# Designing a minibinder against a PadR protein

The target is the transcription regulator PadR N-terminal domain-containing protein from Actinomycetes.

Target sequence: MTLQTMLVLEEMLSDPAKRRYGLELCEKTRQPSGTIYPILARLEREFGWIERRKESAAEHLAEGRRARYYYTLTEKGALRARAALDRAERSRGPAANLRPATS

Starting binder sequence: MSREYRRLTPEEYERLFRRMVKLIRKLAREDAREKGISFEEAVEIQFARALYFGGNEEFDDLLQELAFRVSADEYKETLERMKRELLA

Backbone model:
Amino acid sequence: MTLQTMLVLEEMLSDPAKRRYGLELCEKTRQPSGTIYPILARLEREFGWIERRKESAAEHLAEGRRARYYYTLTEKGALRARAALDRAERSRGPAANLRPATS
Amino acid sequence: MSREYRRLTPEEYERLFRRMVKLIRKLAREDAREKGISFEEAVEIQFARALYFGGNEEFDDLLQELAFRVSADEYKETLERMKRELLA
Repeated sequence: MTLQTMLVLEEMLSDPAKRRYGLELCEKTRQPSGTIYPILARLEREFGWIERRKESAAEHLAEGRRARYYYTLTEKGALRARAALDRAERSRGPAANLRPATS
Repeated sequence: MSREYRRLTPEEYERLFRRMVKLIRKLAREDAREKGISFEEAVEIQFARALYFGGNEEFDDLLQELAFRVSADEYKETLERMKRELLA
């Protein structure tokens, strides 16, 4: 797990039930959208740690804006992400790579 | 849902690519006119603004669609190709 992925997971875990938007995650993690969206795609598609949903008609019309995609941690994702971050903390020597067995 | 996204067909990819390029080109033309800078300079600014500062919601939606329907390598390649096309 890369540092970039860790930062996304840390931010999502700070409030696991919160709906997260792509641009919000870019701001909070100080990472560009060119980096963020492949991370989110991998977390959903390959790991199933997050889910992507689109806002409902009631939600975006009430806000007077376009429907946006949002992301939430799954229950599995929250547990697995916490475990991965805890492993990283235990190996906190030099800038440890946080990749728990990438295969 | 986490298992499968239908990959973009070549036709869908080209449509998405052209929409993304067209949007940045439009924004760059407006910016160049307003600021009195070259089109090429405006493209650099608008491409960075769209990718790093979230200045355009439609472009951001298109990036999200791309990221979930191509590989990570294809996503990066597409961004590089967009910049080459805009600056060519």

All structures and changes in binding described here are computed predictions, not measurements.

## The binder's N-terminal loop and helix 4

The first candidate carries Arg7Glu, and its predicted affinity is about the same as that of the starting design, which serves as the reference. Arg7, in a binder loop, has no stable partner on the target. Glu7 forms a salt bridge with target Arg45, while binder Tyr75 loses its hydrogen bond to the backbone of target Ser33. The gain and loss may cancel, and the mutation is not kept.

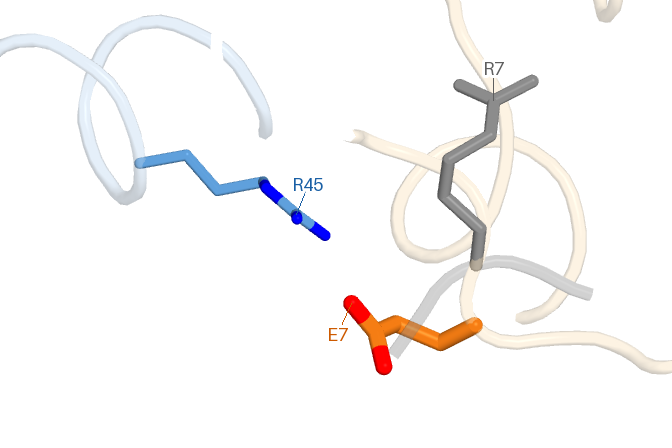
Arg7Glu beside target Arg45, with the old side chain in gray, the new one in orange and target residues in blue. Dashes in these pictures mark polar contacts in a single prediction; only those that persist from model to model count as bonds in the text.

Ala72Ser, in helix 4, also leaves predicted affinity essentially unchanged. Neither side chain engages the target consistently. Elsewhere, binder Glu65 gains a salt bridge with target Arg52, and binder Ala67 settles against target Pro38, but these contacts bring no evident benefit. The reference stays the same.

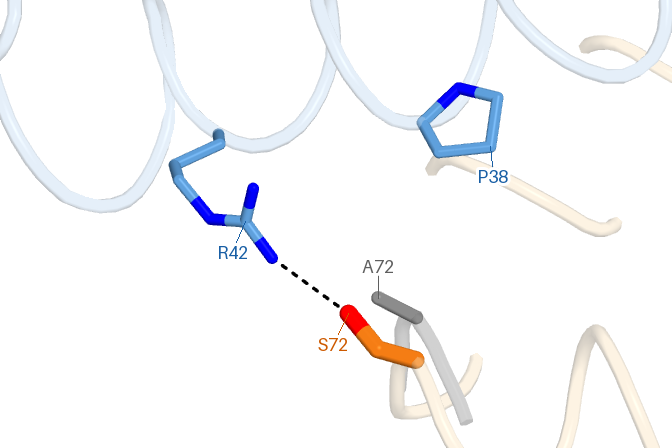
Ala72Ser, with target Pro38 and Arg42.

## Helices 3 and 4 and their surroundings

With Gln64Leu, in helix 3, predicted affinity is far lower. Binder Gln64 hydrogen-bonds to target Tyr37 and Tyr71, rests against Tyr37 and Tyr69, and reaches target Arg52 through a backbone hydrogen bond. The mutant cannot be placed reliably on the target, so its contacts are unknown. Leucine offers a greasy surface but no amide, which suggests that this tyrosine cluster needs a polar partner.

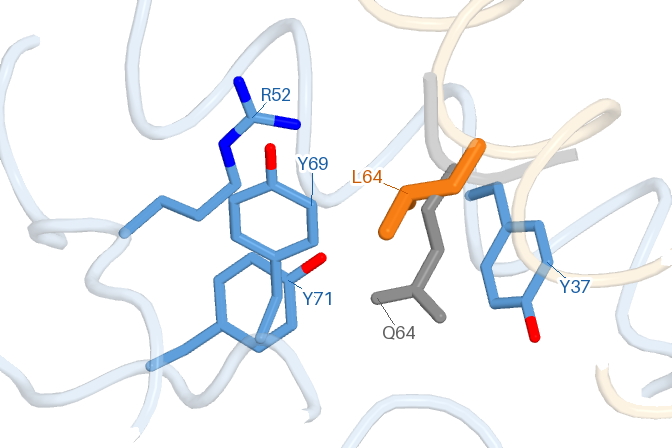
Gln64Leu among target Tyr37, Arg52, Tyr69 and Tyr71.

The next candidate combines Phe68Val and Tyr75Asp, and has much lower predicted affinity. In the reference, Phe68 of helix 3 lies against target Leu40, Ala41, Glu44, Arg52 and Tyr71. Tyr75 of helix 4 covers target Gly34 and Pro38 and bonds to the Ser33 backbone. No dependable model of the new complex emerges. Replacing both rings with smaller groups probably removes much of the buried surface, though the loss cannot be divided between them.

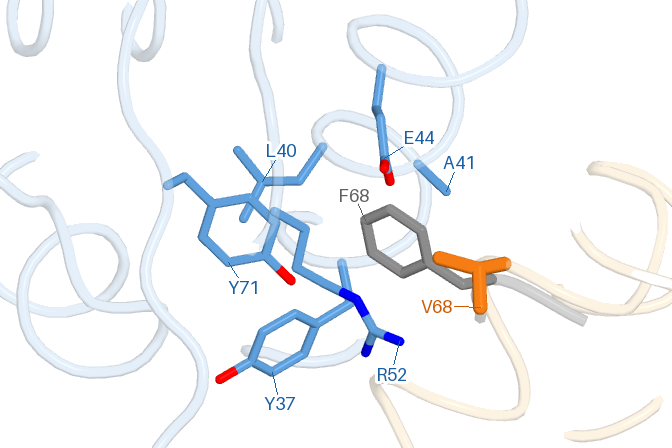
Phe68Val, with target Tyr37, Leu40, Ala41, Glu44, Arg52 and Tyr71.

Pairing Ala72Lys with Tyr75Ala lowers predicted affinity. Again the binding geometry is uncertain. Alanine lacks the ring and hydroxyl with which Tyr75 meets the target, and lysine may bring a positive charge close to target Arg42, where Ala72 makes no lasting contact. Either mutation could be responsible.

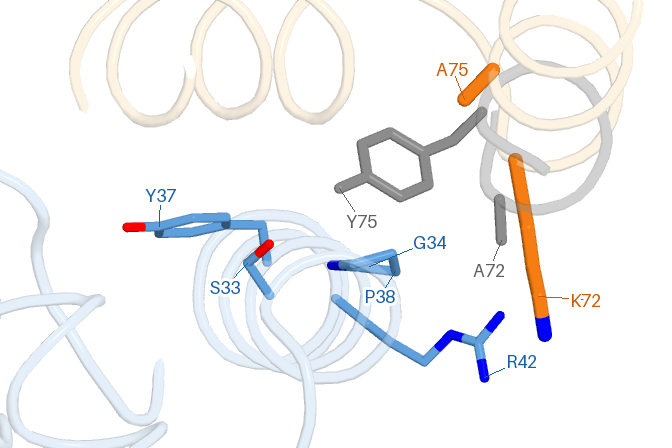
Tyr75Ala and Ala72Lys, with target Ser33, Gly34, Tyr37, Pro38 and Arg42.

Arg3Lys and Leu79Ile together also give lower predicted affinity. Binder Arg3, in the N-terminal loop, has no regular partner, and Leu79, in helix 4, only grazes target Gly34. Both substitutions are conservative, yet the candidate has no trustworthy placement. The contacts do not explain this result, and the starting design remains the reference.

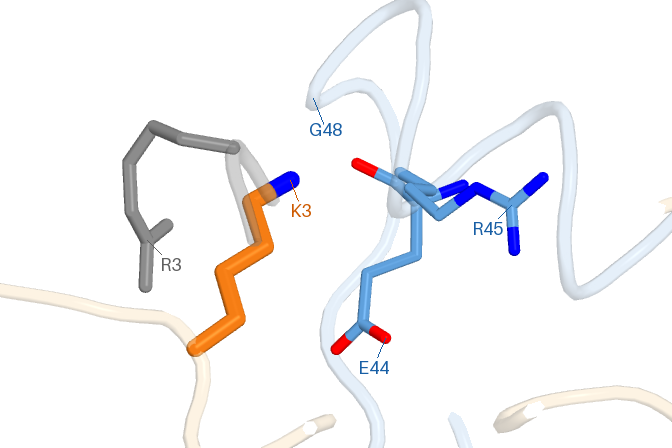
Arg3Lys, with the variant laid onto the earlier design's pose, near target Glu44, Arg45 and Gly48.

Ala72Glu on its own raises predicted affinity. Where alanine has no partner, glutamate forms a salt bridge with target Arg42. Binder Leu51 also gains a backbone-to-backbone hydrogen bond with target Gly34, binder Leu63 meets target Ser33, and the Tyr75 hydrogen bond moves from the backbone of Ser33 to that of Gly34. Since neutral serine makes little difference here, charge pairing is a likely cause. This candidate becomes the reference.

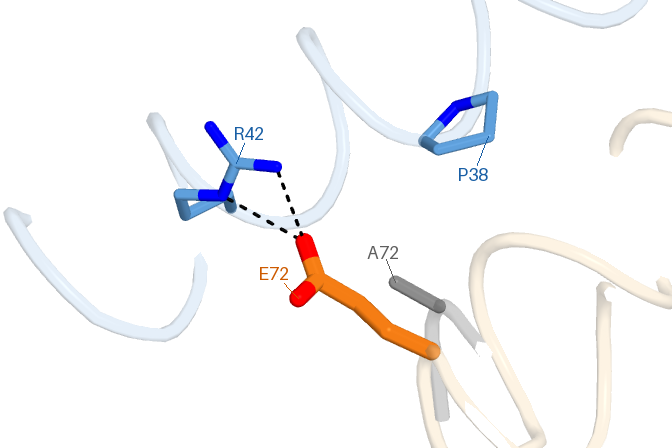
Ala72Glu, with target Pro38 and Arg42.

Against this new reference, Arg3Leu with Glu65Gln has lower predicted affinity. Binder Arg3 now brushes target Glu44, and Glu65 of helix 3 hydrogen-bonds to target Tyr69; neither replacement holds a contact. The backbone of binder Val70 also loses its hydrogen bond to target Arg45. These polar losses may account for the drop, but neither mutation is tested alone.

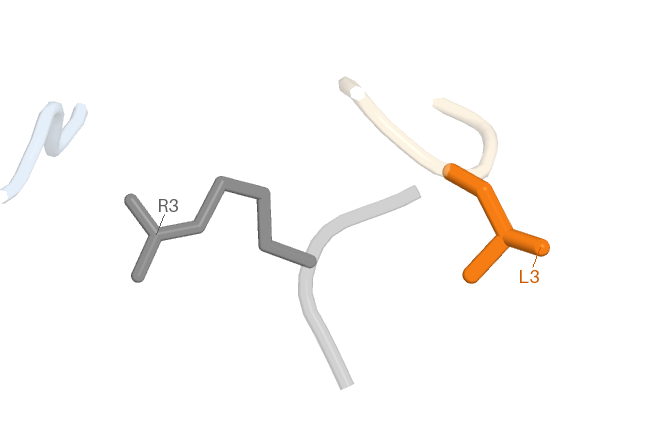
Arg3Leu, with the old binder laid onto the new pose and no target residue close enough to draw.

For Phe68Gln, predicted affinity is lower. Glutamine hydrogen-bonds to target Glu44, bonds through its backbone to Arg45 and still leans on target Arg52, but the ring's packing with Leu40, Ala41, Glu44 and Tyr71 is gone. Binder Leu63 also leaves target Ser33, and binder Val70 loses its bond to Arg45. New hydrogen bonds apparently cannot make up for a ring that covers a broad, partly nonpolar patch, so Phe68 stays.

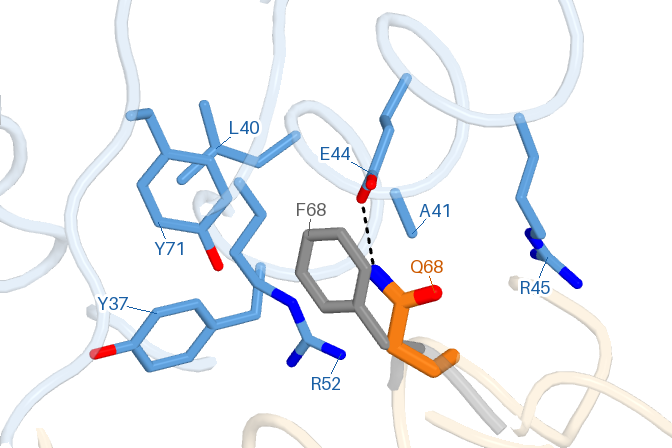
Phe68Gln among target Tyr37, Leu40, Ala41, Glu44, Arg45, Arg52 and Tyr71.

## Around target Pro32, Gly34 and Arg42

Two loop mutations, Thr9Ser and Tyr52Arg, together give higher predicted affinity. Binder position 9 has no sustained contact before or after. Binder Tyr52 rests on target Pro32, whereas its arginine replacement only skims Pro32 and Ser33. Such light contact does not explain the gain, and the credit cannot be assigned to either mutation. Both pass into the reference.

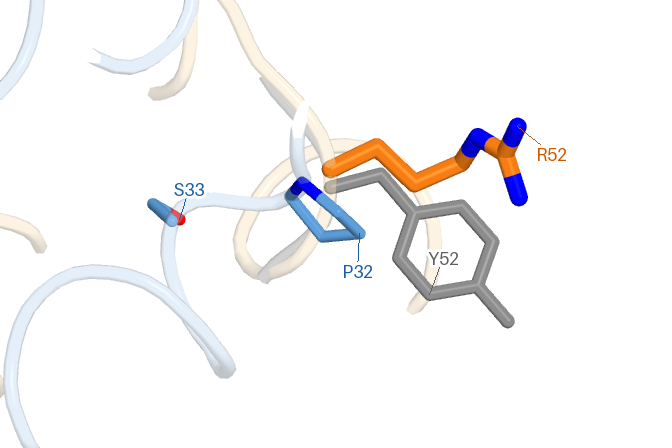
Tyr52Arg beside target Pro32 and Ser33.

When the reversal Arg52Tyr is combined with Glu72Gly, predicted affinity falls. The binder's tyrosine returns to target Pro32, while Gly72 gives up the salt bridge with target Arg42 and makes only glancing contact with target Arg45. Losing the charge pair is a plausible cause, given the result for Ala72Glu, but the reversal may contribute, as may glycine's tendency to destabilize helices.

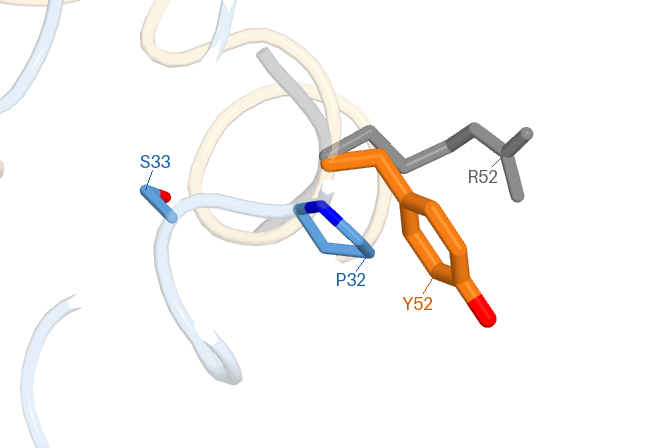
Arg52Tyr beside target Pro32 and Ser33.

A candidate with Leu51Tyr and Glu72Asp has lower predicted affinity. Binder loop residue Leu51 makes backbone-to-backbone hydrogen bonds with target Ser33 and Gly34, whereas Tyr51 simply lies against Gly34. Binder Ala50 trades its backbone bond to Ser33 for packing with target Pro32, and binder Gln64 loses its hydrogen bond to target Tyr37. Asp72 keeps the salt bridge with Arg42. The disturbed loop may be the cause, although the shorter acid cannot be ruled out.

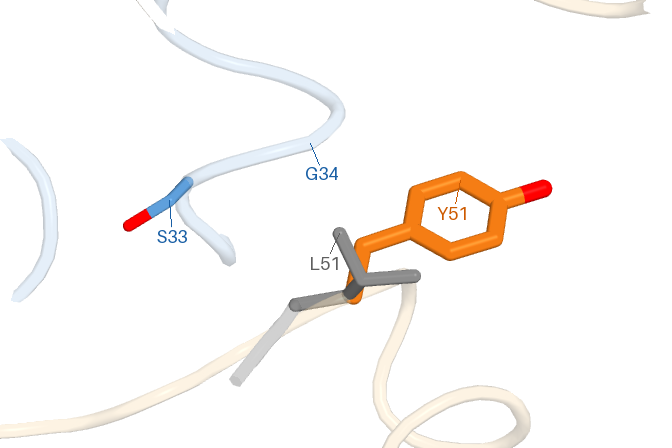
Leu51Tyr, with target Ser33 and Gly34.

Tyr75Gln makes predicted affinity far lower. The binder's tyrosine covers target Gly34 and Pro38 and hydrogen-bonds to the Gly34 backbone, while glutamine scarcely reaches either residue. Binder Ala50 also loses its backbone bond to target Ser33. Glycine and proline probably present a shallow surface that suits a flat ring better than a flexible polar chain. The reference is unchanged.

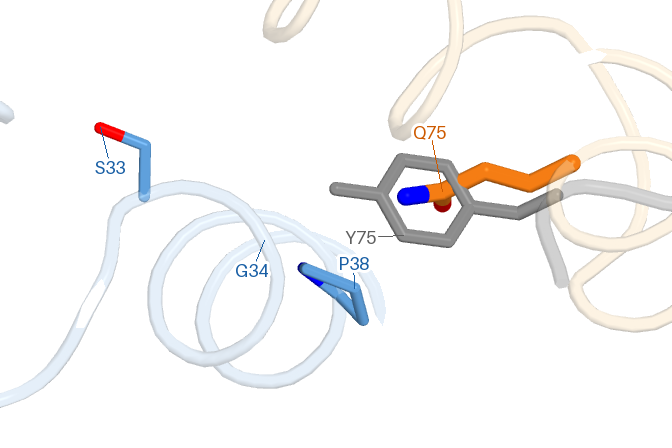
Tyr75Gln, with target Ser33, Gly34 and Pro38.

## The interface rim and helix 1

With Arg6Glu and Ile24Leu, predicted affinity is higher. Neither binder position, 6 in the N-terminal loop or 24 in helix 1, holds a target contact before or after. Elsewhere, binder Ala50 gains packing with target Pro32 and shifts its backbone hydrogen bond from target Ser33 to Gly34. Binder Leu51 loses its backbone bonds to those two residues, and binder Asp60 gains a hydrogen bond to Ser33. The effect may be indirect, and its source is unresolved. Both mutations join the reference.

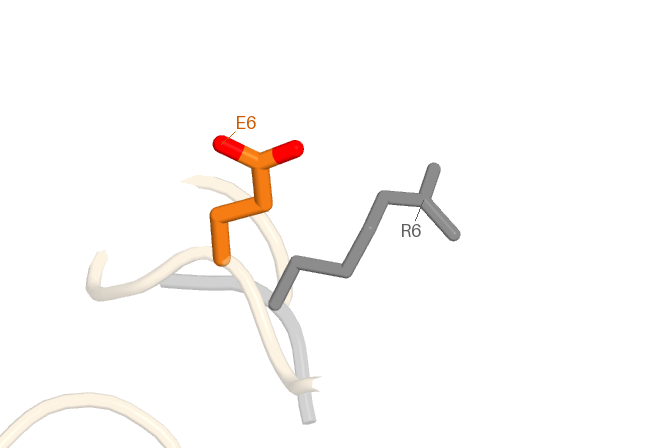
Arg6Glu, with no target residue close enough to draw.

Glu4Lys together with Glu72Asp lowers predicted affinity. Binder loop residue Glu4 has no stable partner, whereas Lys4 rests against target Glu44. Asp72 retains the salt bridge with target Arg42 and adds another with target Arg45, so the contacts do not explain the decline. Both candidates containing Asp72 fall below their references, which hints that glutamate's longer reach is preferred, but each carries a second mutation.

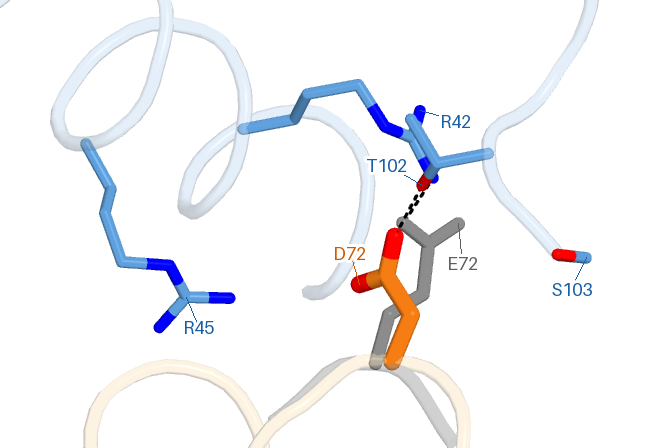
Glu72Asp, with target Arg42, Arg45, Thr102 and Ser103.

Glu34Arg, in the binder's helix 1, leaves predicted affinity about level with the reference. Neither residue makes a persistent target contact, which probably explains why the charge reversal is tolerated. It is not carried forward.

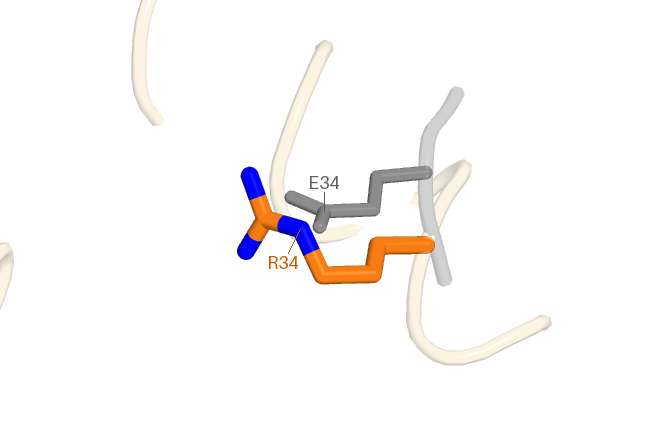
Glu34Arg, with no target residue near enough to be shown.

## The whole interface

The best design combines Arg6Glu, Thr9Ser, Ile24Leu, Tyr52Arg and Ala72Glu. Its predicted affinity is far higher than that of the starting design, and its interface is modelled with confidence.

Final binder sequence: MSREYERLSPEEYERLFRRMVKLLRKLAREDAREKGISFEEAVEIQFARALRFGGNEEFDDLLQELAFRVSEDEYKETLERMKRELLA

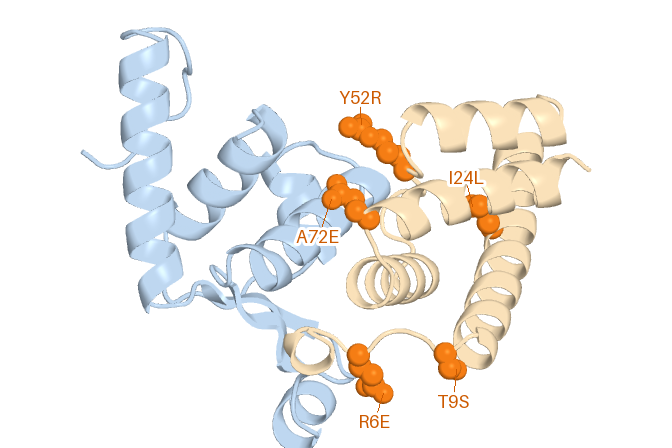
The final complex, with the target in pale blue, the binder in pale orange and the side chains that differ from the start as orange spheres.

The predictions favor an interface carried by binder helices 3 and 4. Position 64 suits a glutamine that can both pack and hydrogen-bond among the target's tyrosines. Position 68 favors a phenylalanine ring over target Leu40, Ala41 and Tyr71, and position 75 a tyrosine that covers target Pro38 and bonds to the Gly34 backbone. At position 72, glutamate complements target Arg42. A single mutation supports each of these preferences.

Other contacts in the final model are less well tested. Binder Asp60 hydrogen-bonds to target Ser33 and Tyr37, and binder Glu57 and Asp61 pair with target Arg66. Binder Ala50 bonds to the backbone of target Gly34, while binder Arg52 lies on target Pro32 and bonds to the backbone of target Arg30.

The predictions argue against replacing the aromatic rings at binder positions 68 and 75 with smaller or flexible polar groups, making position 64 purely hydrophobic, or removing the negative charge at 72. They favor keeping this core intact and judging changes around it by the whole complex, since an added salt bridge or hydrogen bond does not always raise predicted affinity.